Interviewer: The target is a fungal protein containing an inhibitor I9 domain. Where does the binder, a nanobody, sit on it?

Designer: Along a strand and the neighbouring helix. All structures and outcomes here come from computer prediction, with no assay behind them.

Interviewer: Numbering runs sequentially along each chain, without an antibody scheme.

Target: MSAKTGSYIVVFKPDTPDHVIEKAAKDVEASGGKIGHRYDSTMKGFSATVPDQVITTFQAHENLDYIEADGEVTAYAKSVGIGK

Starting binder: EVQLLESGGGLVQAGDSLRLSCAASGRTSRIPLMGWFRQAPGKEREFVAAIRRRGGRTYYADSVKGRFTISRDNAKNTVYLQMNSLKPEDTAIYYCAAAKIVIEYLVTEPSLYNYWGQGTQVTVSS

Predicted structure:
């Protein structure tokens, strides 16, 4: 029953204003999550370590493109400049 | 919006094979998880199979493991369900589903999936 945390890459639609992304990151932090990296080269979004139930609340977010669950910064994220 | 278009359903005999297709289109084309659910009359919708976009990891219900194979063409944003050795108990409406969020232990849960097709009937006669 304890909250399980996972590492996620949260990606927003390309036309998403930066303030929407920053609000989402703040909401993650307020919910007990920790932001790893913010992306701004080819992807709009951030990585986070966050309780799994918090990540499910993004299902209704109109600007969400997708969320992958794969732990820390991946080889894909490094190839697009994430993790500098 | 994402729209899912299923095809390939039909009437077959036990032991036959059938291949279902599901093409995704719309505003969100890079969907990280797609899969299939089915519902027989009088039963709850049940998980059949799913596949992740990245890495191609697949998930199967125990009842279909070894007989069904899910695959994906990322360029076409299309998934396929190859159904071999069909049995009368496989008779159901098969629904394509897509999820914007991948949470490993919720892959079998219908509530994870944001988008659903209209379904395609598969009928397996004995």
């Amino acid at each position: 029953m304890s909250a399980k945390t996972g590492s996620y890459i949260v990606v927003f639609k390309p036309d998403t204003p930066d303030h929407v992304i920053e609000k989402a990151a703040k909401d993650v932090e307020a919910s007990g999550g920790k932001i790893g990296h913010r992306y701004d080269s080819t992807m709009k979004g951030f990585s986070a370590t966050v309780p799994d139930q918090v990540i499910t609340t993004f299902q209704a977010h109109e600007n969400l493109d997708y969320i992958e669950a794969d732990g820390e910064v991946t080889a894909y994220a490094k190839s697009v400049g994430i993790g500098k | 919006e994402v729209q899912l278009l299923e095809s390939g359903g039909g009437l077959v005999q036990a032991g036959d094979s059938l291949r279902l297709s599901c093409a995704a289109s719309g505003r969100t084309s890079r969907i990280p998880l797609m899969g299939w659910f089915r519902q027989a009359p009088g039963k709850e919708r049940e998980f059949v199979a799913a596949i992740r976009r990245r890495g191609g990891r697949t998930y199967y219900a125990d009842s279909v493991k070894g007989r069904f194979t899910i695959s994906r063409d990322n360029a076409k944003n299309t998934v396929y369900l190859q159904m071999n050795s069909l049995k009368p108990e496989d008779t159901a409406i098969y629904y394509c589903a897509a999820a914007k969020i991948v949470i490993e232990y919720l892959v079998t849960e219908p509530s994870l999936y944001n988008y659903w097709g209209q379904g395609t009937q598969v009928t397996v006669s004995s």

Rank lysine 100 to proline with isoleucine 101 to tyrosine against the start.

Designer: The start is predicted to bind far more strongly. In its CDR3, Lys100 forms a backbone hydrogen bond with target Ile67, while Ile101 packs against target Phe58, Gln59, Leu64 and Ile67. The variant has no reliable pose. Proline may distort the pairing, or tyrosine may be too bulky.

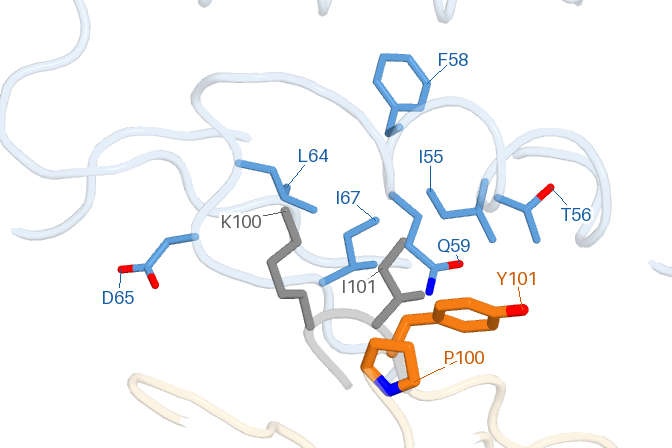
Binder Pro100 and Tyr101 near target Phe58, Gln59, Leu64 and Ile67, with old side chains gray, new ones orange and target residues blue. Only one of the repeated predictions is pictured each time, with dashes for its possible hydrogen bonds; some don't hold up in repeat predictions, and the text doesn't count them.

Interviewer: Briefly: proline 32 to tyrosine, lysine 100 to phenylalanine, leucine 112 to asparagine and asparagine 114 to glutamine?

Designer: They severely impair predicted binding. Originally, Pro32 in CDR1 rests on target Tyr66, and Asn114 in CDR3 hydrogen-bonds to target Gln59, which Leu112 only grazes. With no dependable new pose, the cause is unclear.

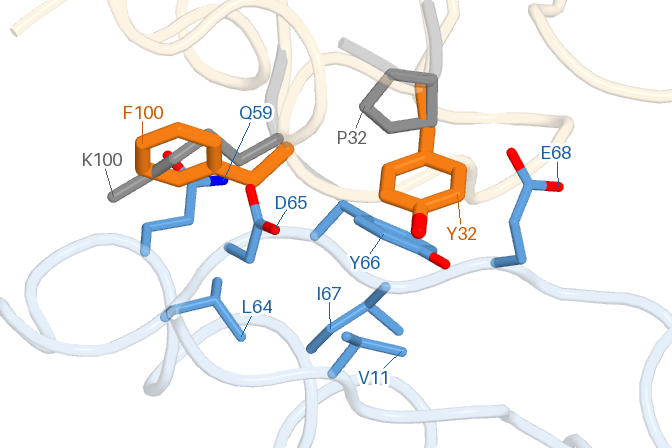
Binder Phe100 and Tyr32, overlaid on the earlier pose, near target Tyr66 and Ile67.

Interviewer: Your verdict on arginine 30 to lysine, proline 32 to asparagine, arginine 54 to tyrosine and tyrosine 105 to aspartate?

Designer: Unfavourable; computed binding falls sharply. The start pairs Arg30 with target Asp65, lays Arg54 of CDR2 on target Tyr76, and hydrogen-bonds Tyr105 of CDR3 to target Asp52. The variant's placement is uncertain, and all three loops change, so none can be singled out.

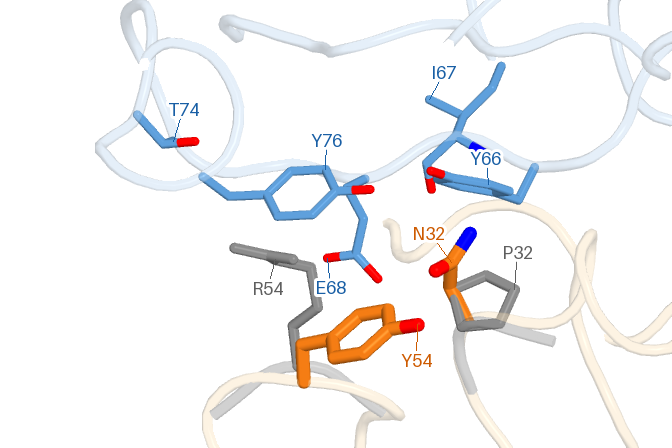
Binder Tyr54 and Asn32, overlaid on the earlier pose, near target Tyr66 and Tyr76.

Interviewer: With proline 32 to alanine and isoleucine 103 to alanine, is binding tighter or looser?

Designer: Much looser, in the prediction, with no settled pose. Binder Ile103 packs on the target helix at Ile55 and Thr56. Alanine offers less hydrophobic surface there, and at 32 it may relax CDR1.

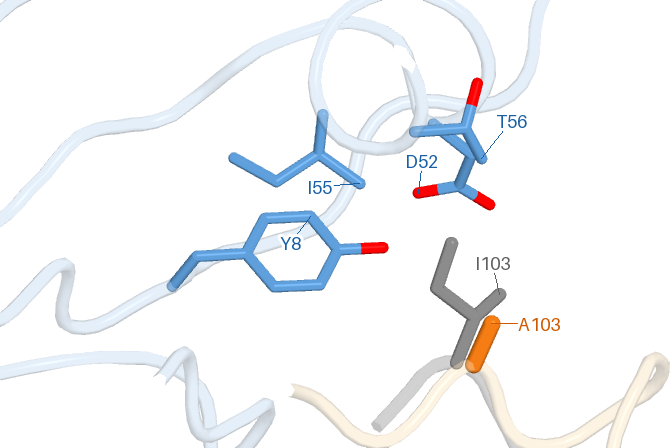
Binder Ala103, overlaid on the earlier pose, near target Ile55 and Thr56.

Interviewer: What are valine 102 to proline and isoleucine 103 to proline likely to do?

Designer: Likely diminish binding greatly; the model cannot place this design reliably. Binder Val102 pairs backbone to backbone with target Ile67. Proline lacks an amide hydrogen, so these changes plausibly disrupt that pairing along with the helix packing.

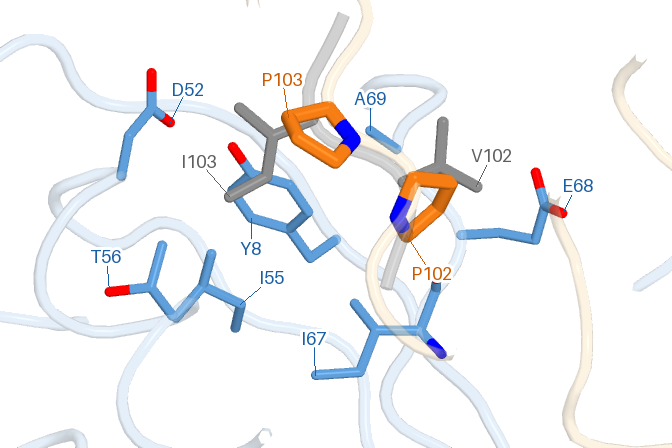
Binder Pro102 and Pro103, overlaid on the earlier pose, near target Ile55 and Ile67.

Interviewer: Do arginine 30 to threonine, lysine 100 to arginine, isoleucine 101 to lysine and leucine 112 to isoleucine make it stick better?

Designer: No, predicted binding is far worse, and the pose is unresolved. Lysine would put a charge where binder Ile101 meets a largely hydrophobic patch. That is my suspect, though the other changes cloud it.

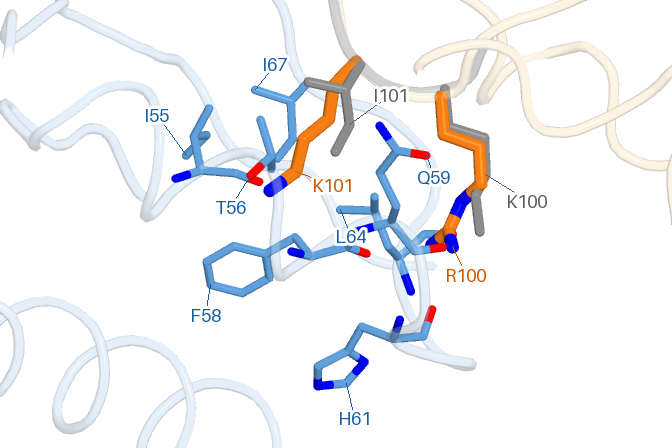
Binder Lys101 and Arg100, overlaid on the earlier pose, near target Phe58, Leu64 and Ile67.

Interviewer: Rank tyrosine 105 to aspartate, leucine 112 to lysine and asparagine 114 to aspartate against the start.

Designer: The variant appears far stronger in the model and becomes the current lead, keeping all three changes. Asp105 trades tyrosine's contact with target Asp52 for a salt bridge to target Lys4, though it sits near Asp52's like charge. Lys112 packs on target Thr56, and Asp114 retains the bond to target Gln59. Binder Ile103 also gains target Tyr8 and Asp52, and binder Ser111 gains a backbone hydrogen bond to Gln59. CDR3 seems better seated, but no single change earns the credit.

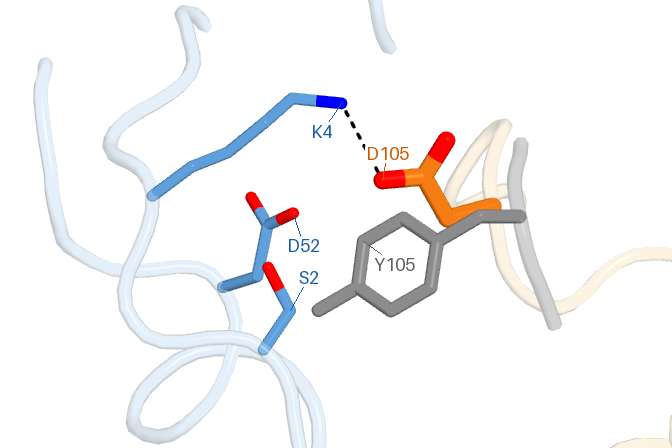
Tyrosine 105 to aspartate, near target Lys4 and Asp52.

Interviewer: Briefly: arginine 54 to valine, alanine 99 to glycine and lysine 112 to serine?

Designer: They impair predicted binding relative to the current lead. Val54 shifts from target Tyr76 to Glu68 and Glu72, acids it cannot neutralise. Ser112 gives up target Thr56 and just brushes Gln59. Binder position 99 makes no steady contact either way.

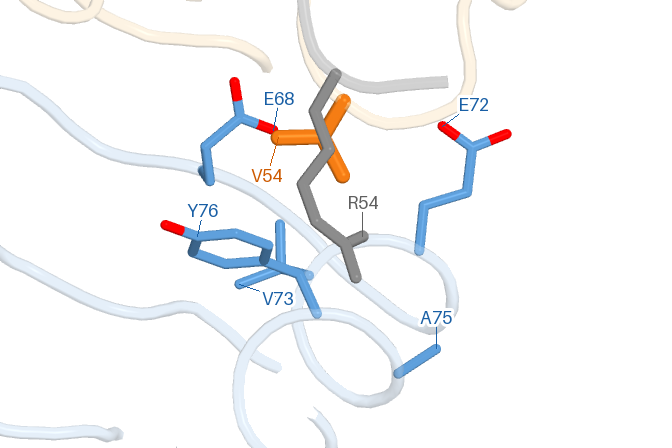
Arginine 54 to valine, near target Glu68, Glu72 and Tyr76.

Interviewer: Your verdict on arginine 30 to glycine, arginine 52 to glycine, leucine 106 to asparagine and serine 111 to alanine?

Designer: Strongly unfavourable for predicted binding, with no trustworthy pose. The current lead's Arg30 forms a salt bridge with target Asp65, and its Arg52 with target Glu68 and Asp70. Glycines remove those side chains and may loosen both loops, though the CDR3 changes could also matter.

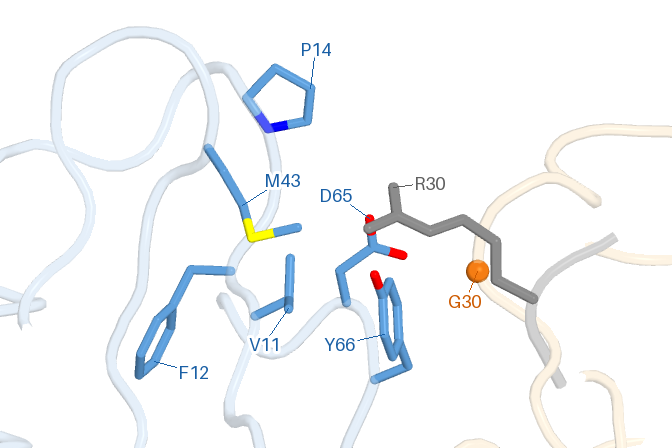
Arginine 30 to glycine, near target Asp65 and Tyr66.

Interviewer: Tighter or looser with isoleucine 31 to serine, arginine 54 to valine, aspartate 105 to proline and lysine 112 to valine?

Designer: Far looser, by the prediction. Pro105 forfeits the salt bridge to target Lys4, Val112 leaves target Thr56, and binder Arg30 comes off target Tyr66. Binder position 31 still lacks steady contact. Val54's packing on target Glu72, Ala75 and Tyr76, and a new hydrogen bond from binder Lys100 to target Gln59, apparently cannot compensate.

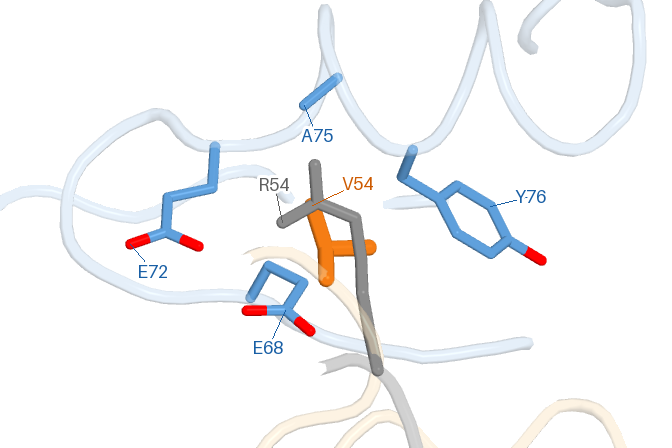
Arginine 54 to valine, near target Glu72, Ala75 and Tyr76.

Interviewer: What are lysine 100 to histidine and lysine 112 to tyrosine likely to do?

Designer: Likely diminish binding substantially. Yet His100 keeps the backbone bond to target Ile67, and Tyr112 still packs on target Thr56. The contacts don't explain this drop.

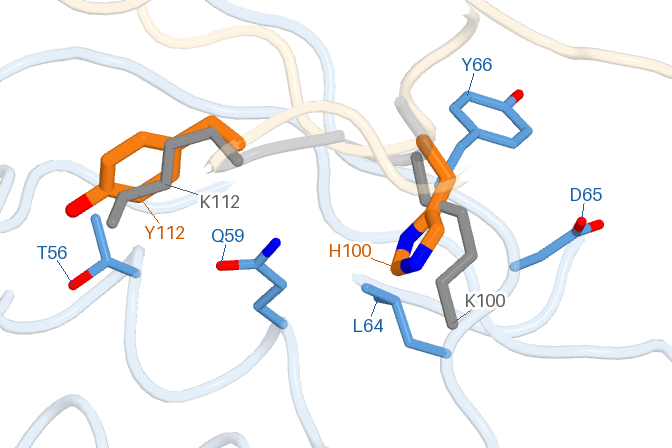
Binder His100 and Tyr112 near target Thr56 and Gln59.

Interviewer: Do serine 111 to asparagine and lysine 112 to leucine make it stick better?

Designer: Yes, predicted binding improves, and both pass into the current lead. Asn111 keeps its backbone hydrogen bond to target Gln59. Leu112, the original residue restored, holds lysine's packing on target Thr56 and adds its own backbone bond to Gln59. The pair may settle this stretch against the helix.

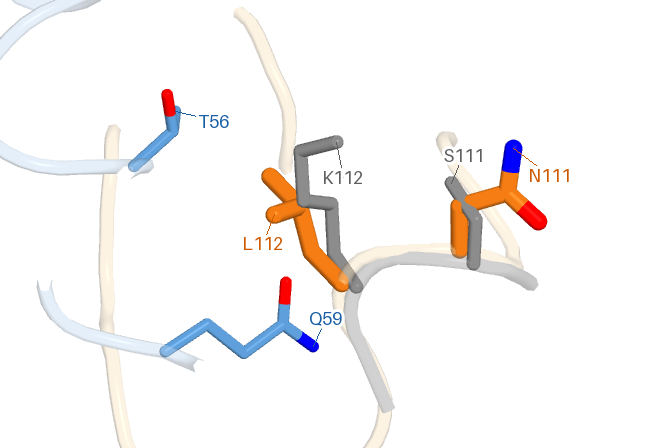
Binder Leu112 and Asn111 near target Thr56 and Gln59.

Interviewer: Rank arginine 54 to lysine, isoleucine 101 to tyrosine, leucine 106 to isoleucine and leucine 112 to isoleucine against the current lead.

Designer: The current lead is predicted to be far stronger; the variant finds no convincing pose. Three changes look conservative, while tyrosine again puts a large ring where binder Ile101 fits against target Phe58 and Leu64. Crowding is plausible but unproven.

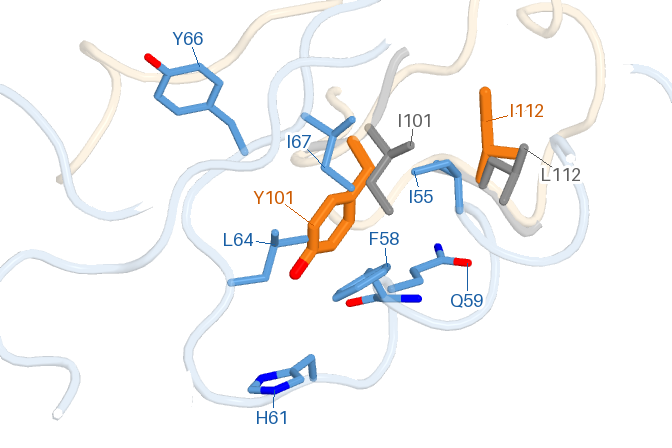
Binder Tyr101 and Ile112, overlaid on the earlier pose, near target Phe58, Gln59 and Leu64.

Interviewer: Briefly: arginine 27 to leucine, arginine 52 to glycine, isoleucine 101 to phenylalanine and aspartate 114 to glutamate?

Designer: They greatly impair modelled binding, leaving the pose uncertain. Binder Arg27 and Arg52 can no longer bridge to target Asp65 and Glu68, respectively. Phenylalanine is hydrophobic, but may be the wrong shape for Ile101's patch.

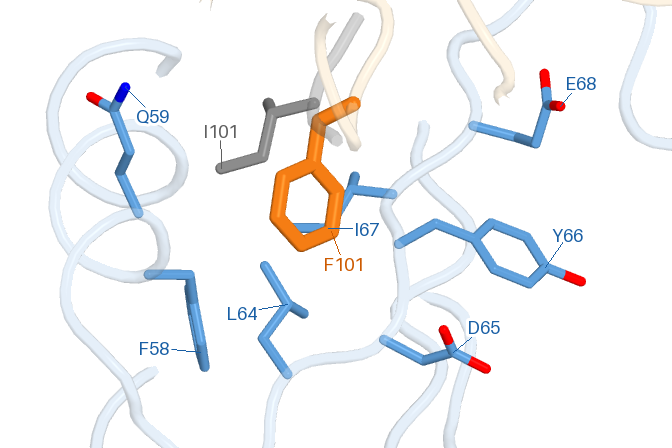
Binder Phe101, overlaid on the earlier pose, near target Phe58, Leu64 and Ile67.

Interviewer: Your verdict on arginine 52 to leucine, isoleucine 101 to methionine, leucine 112 to isoleucine and tyrosine 113 to phenylalanine?

Designer: Unfavourable; predicted binding drops steeply, without a reliable pose. Leucine cannot replace Arg52's salt bridge, while Tyr113 has little to lose, merely skimming target Gln59. Even flexible methionine may not reproduce Ile101's branched fit, although it is not tried alone.

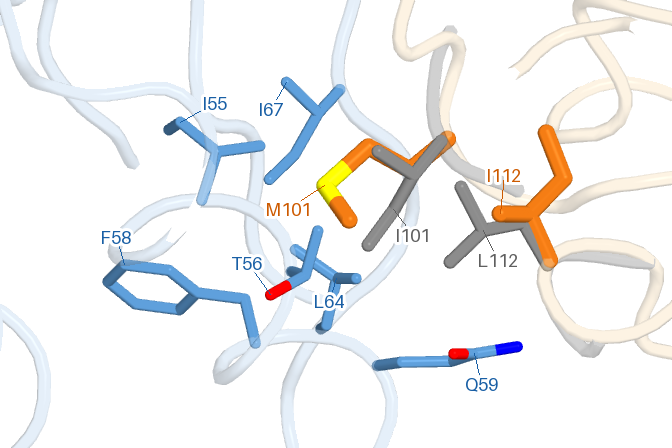
Binder Met101 and Ile112, overlaid on the earlier pose, near target Thr56, Phe58 and Leu64.

Interviewer: Tighter or looser with arginine 30 to serine, arginine 52 to asparagine, lysine 100 to arginine and leucine 106 to phenylalanine?

Designer: Tighter, as predicted, so all four join the current lead. Arg100 keeps the pairing with target Ile67 and adds a hydrogen bond to target Gln59's backbone. Phe106 packs on target Asp52 and Thr56, where leucine hardly reaches. Ser30 and Asn52 surrender their salt bridges, but Ser30 still touches target Asp65, and binder Arg53 takes over target Glu68. Neither lost arginine is therefore indispensable.

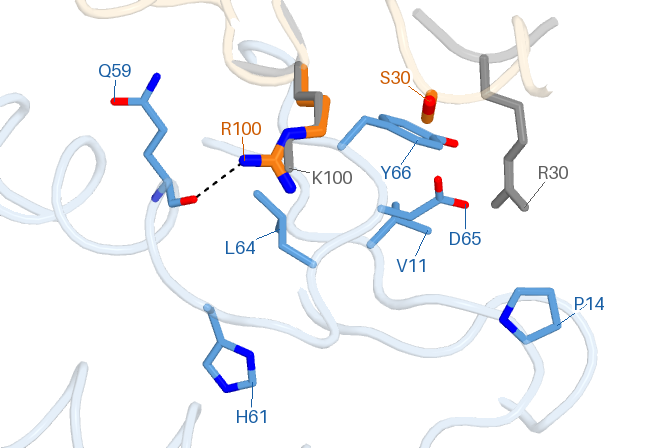
Binder Arg100 and Ser30 near target Gln59 and Asp65.

Interviewer: Which design is best overall?

Designer: That last one, with a confidently modelled interface and far stronger predicted binding than the start.

Final binder: EVQLLESGGGLVQAGDSLRLSCAASGRTSSIPLMGWFRQAPGKEREFVAAINRRGGRTYYADSVKGRFTISRDNAKNTVYLQMNSLKPEDTAIYYCAAARIVIEDFVTEPNLYDYWGQGTQVTVSS

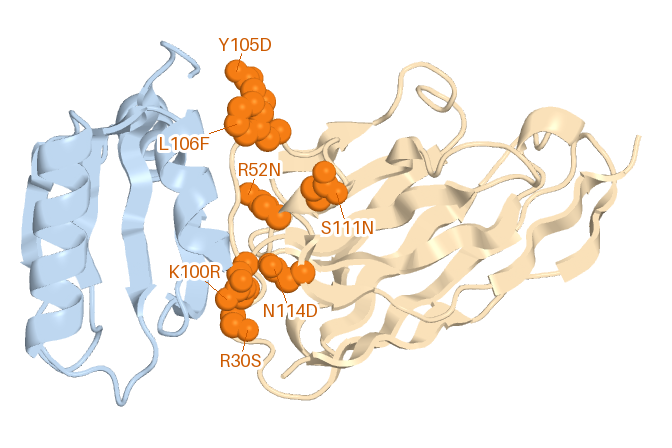
The whole final complex, target pale blue and binder pale orange, with side chains that differ from the start as orange spheres.

Interviewer: So what does this target want?

Designer: The predictions favour a CDR3 whose positions 100 and 102 pair their backbone with target Ile67. They favour binder Ile101 on the patch around target Phe58 and Leu64, and Ile103 against target Tyr8, Ile55 and Thr56.

Around that core, the preferred binder has Arg100, Asn111 and Asp114 hydrogen-bonding to target Gln59, hydrophobic Phe106 and Leu112 on target Thr56, and acidic Asp105 facing target Lys4. Its arginines at 27, 53, 54 and 57 meet the target's acidic Asp65, Glu68 and Glu72, and its Pro32 rests on target Tyr66.

Avoid prolines in the paired stretch, replacing Pro32, Ile101 or Ile103, and leaving those acids without partners. Since every design combines changes, these are predicted trends rather than proof for any one residue.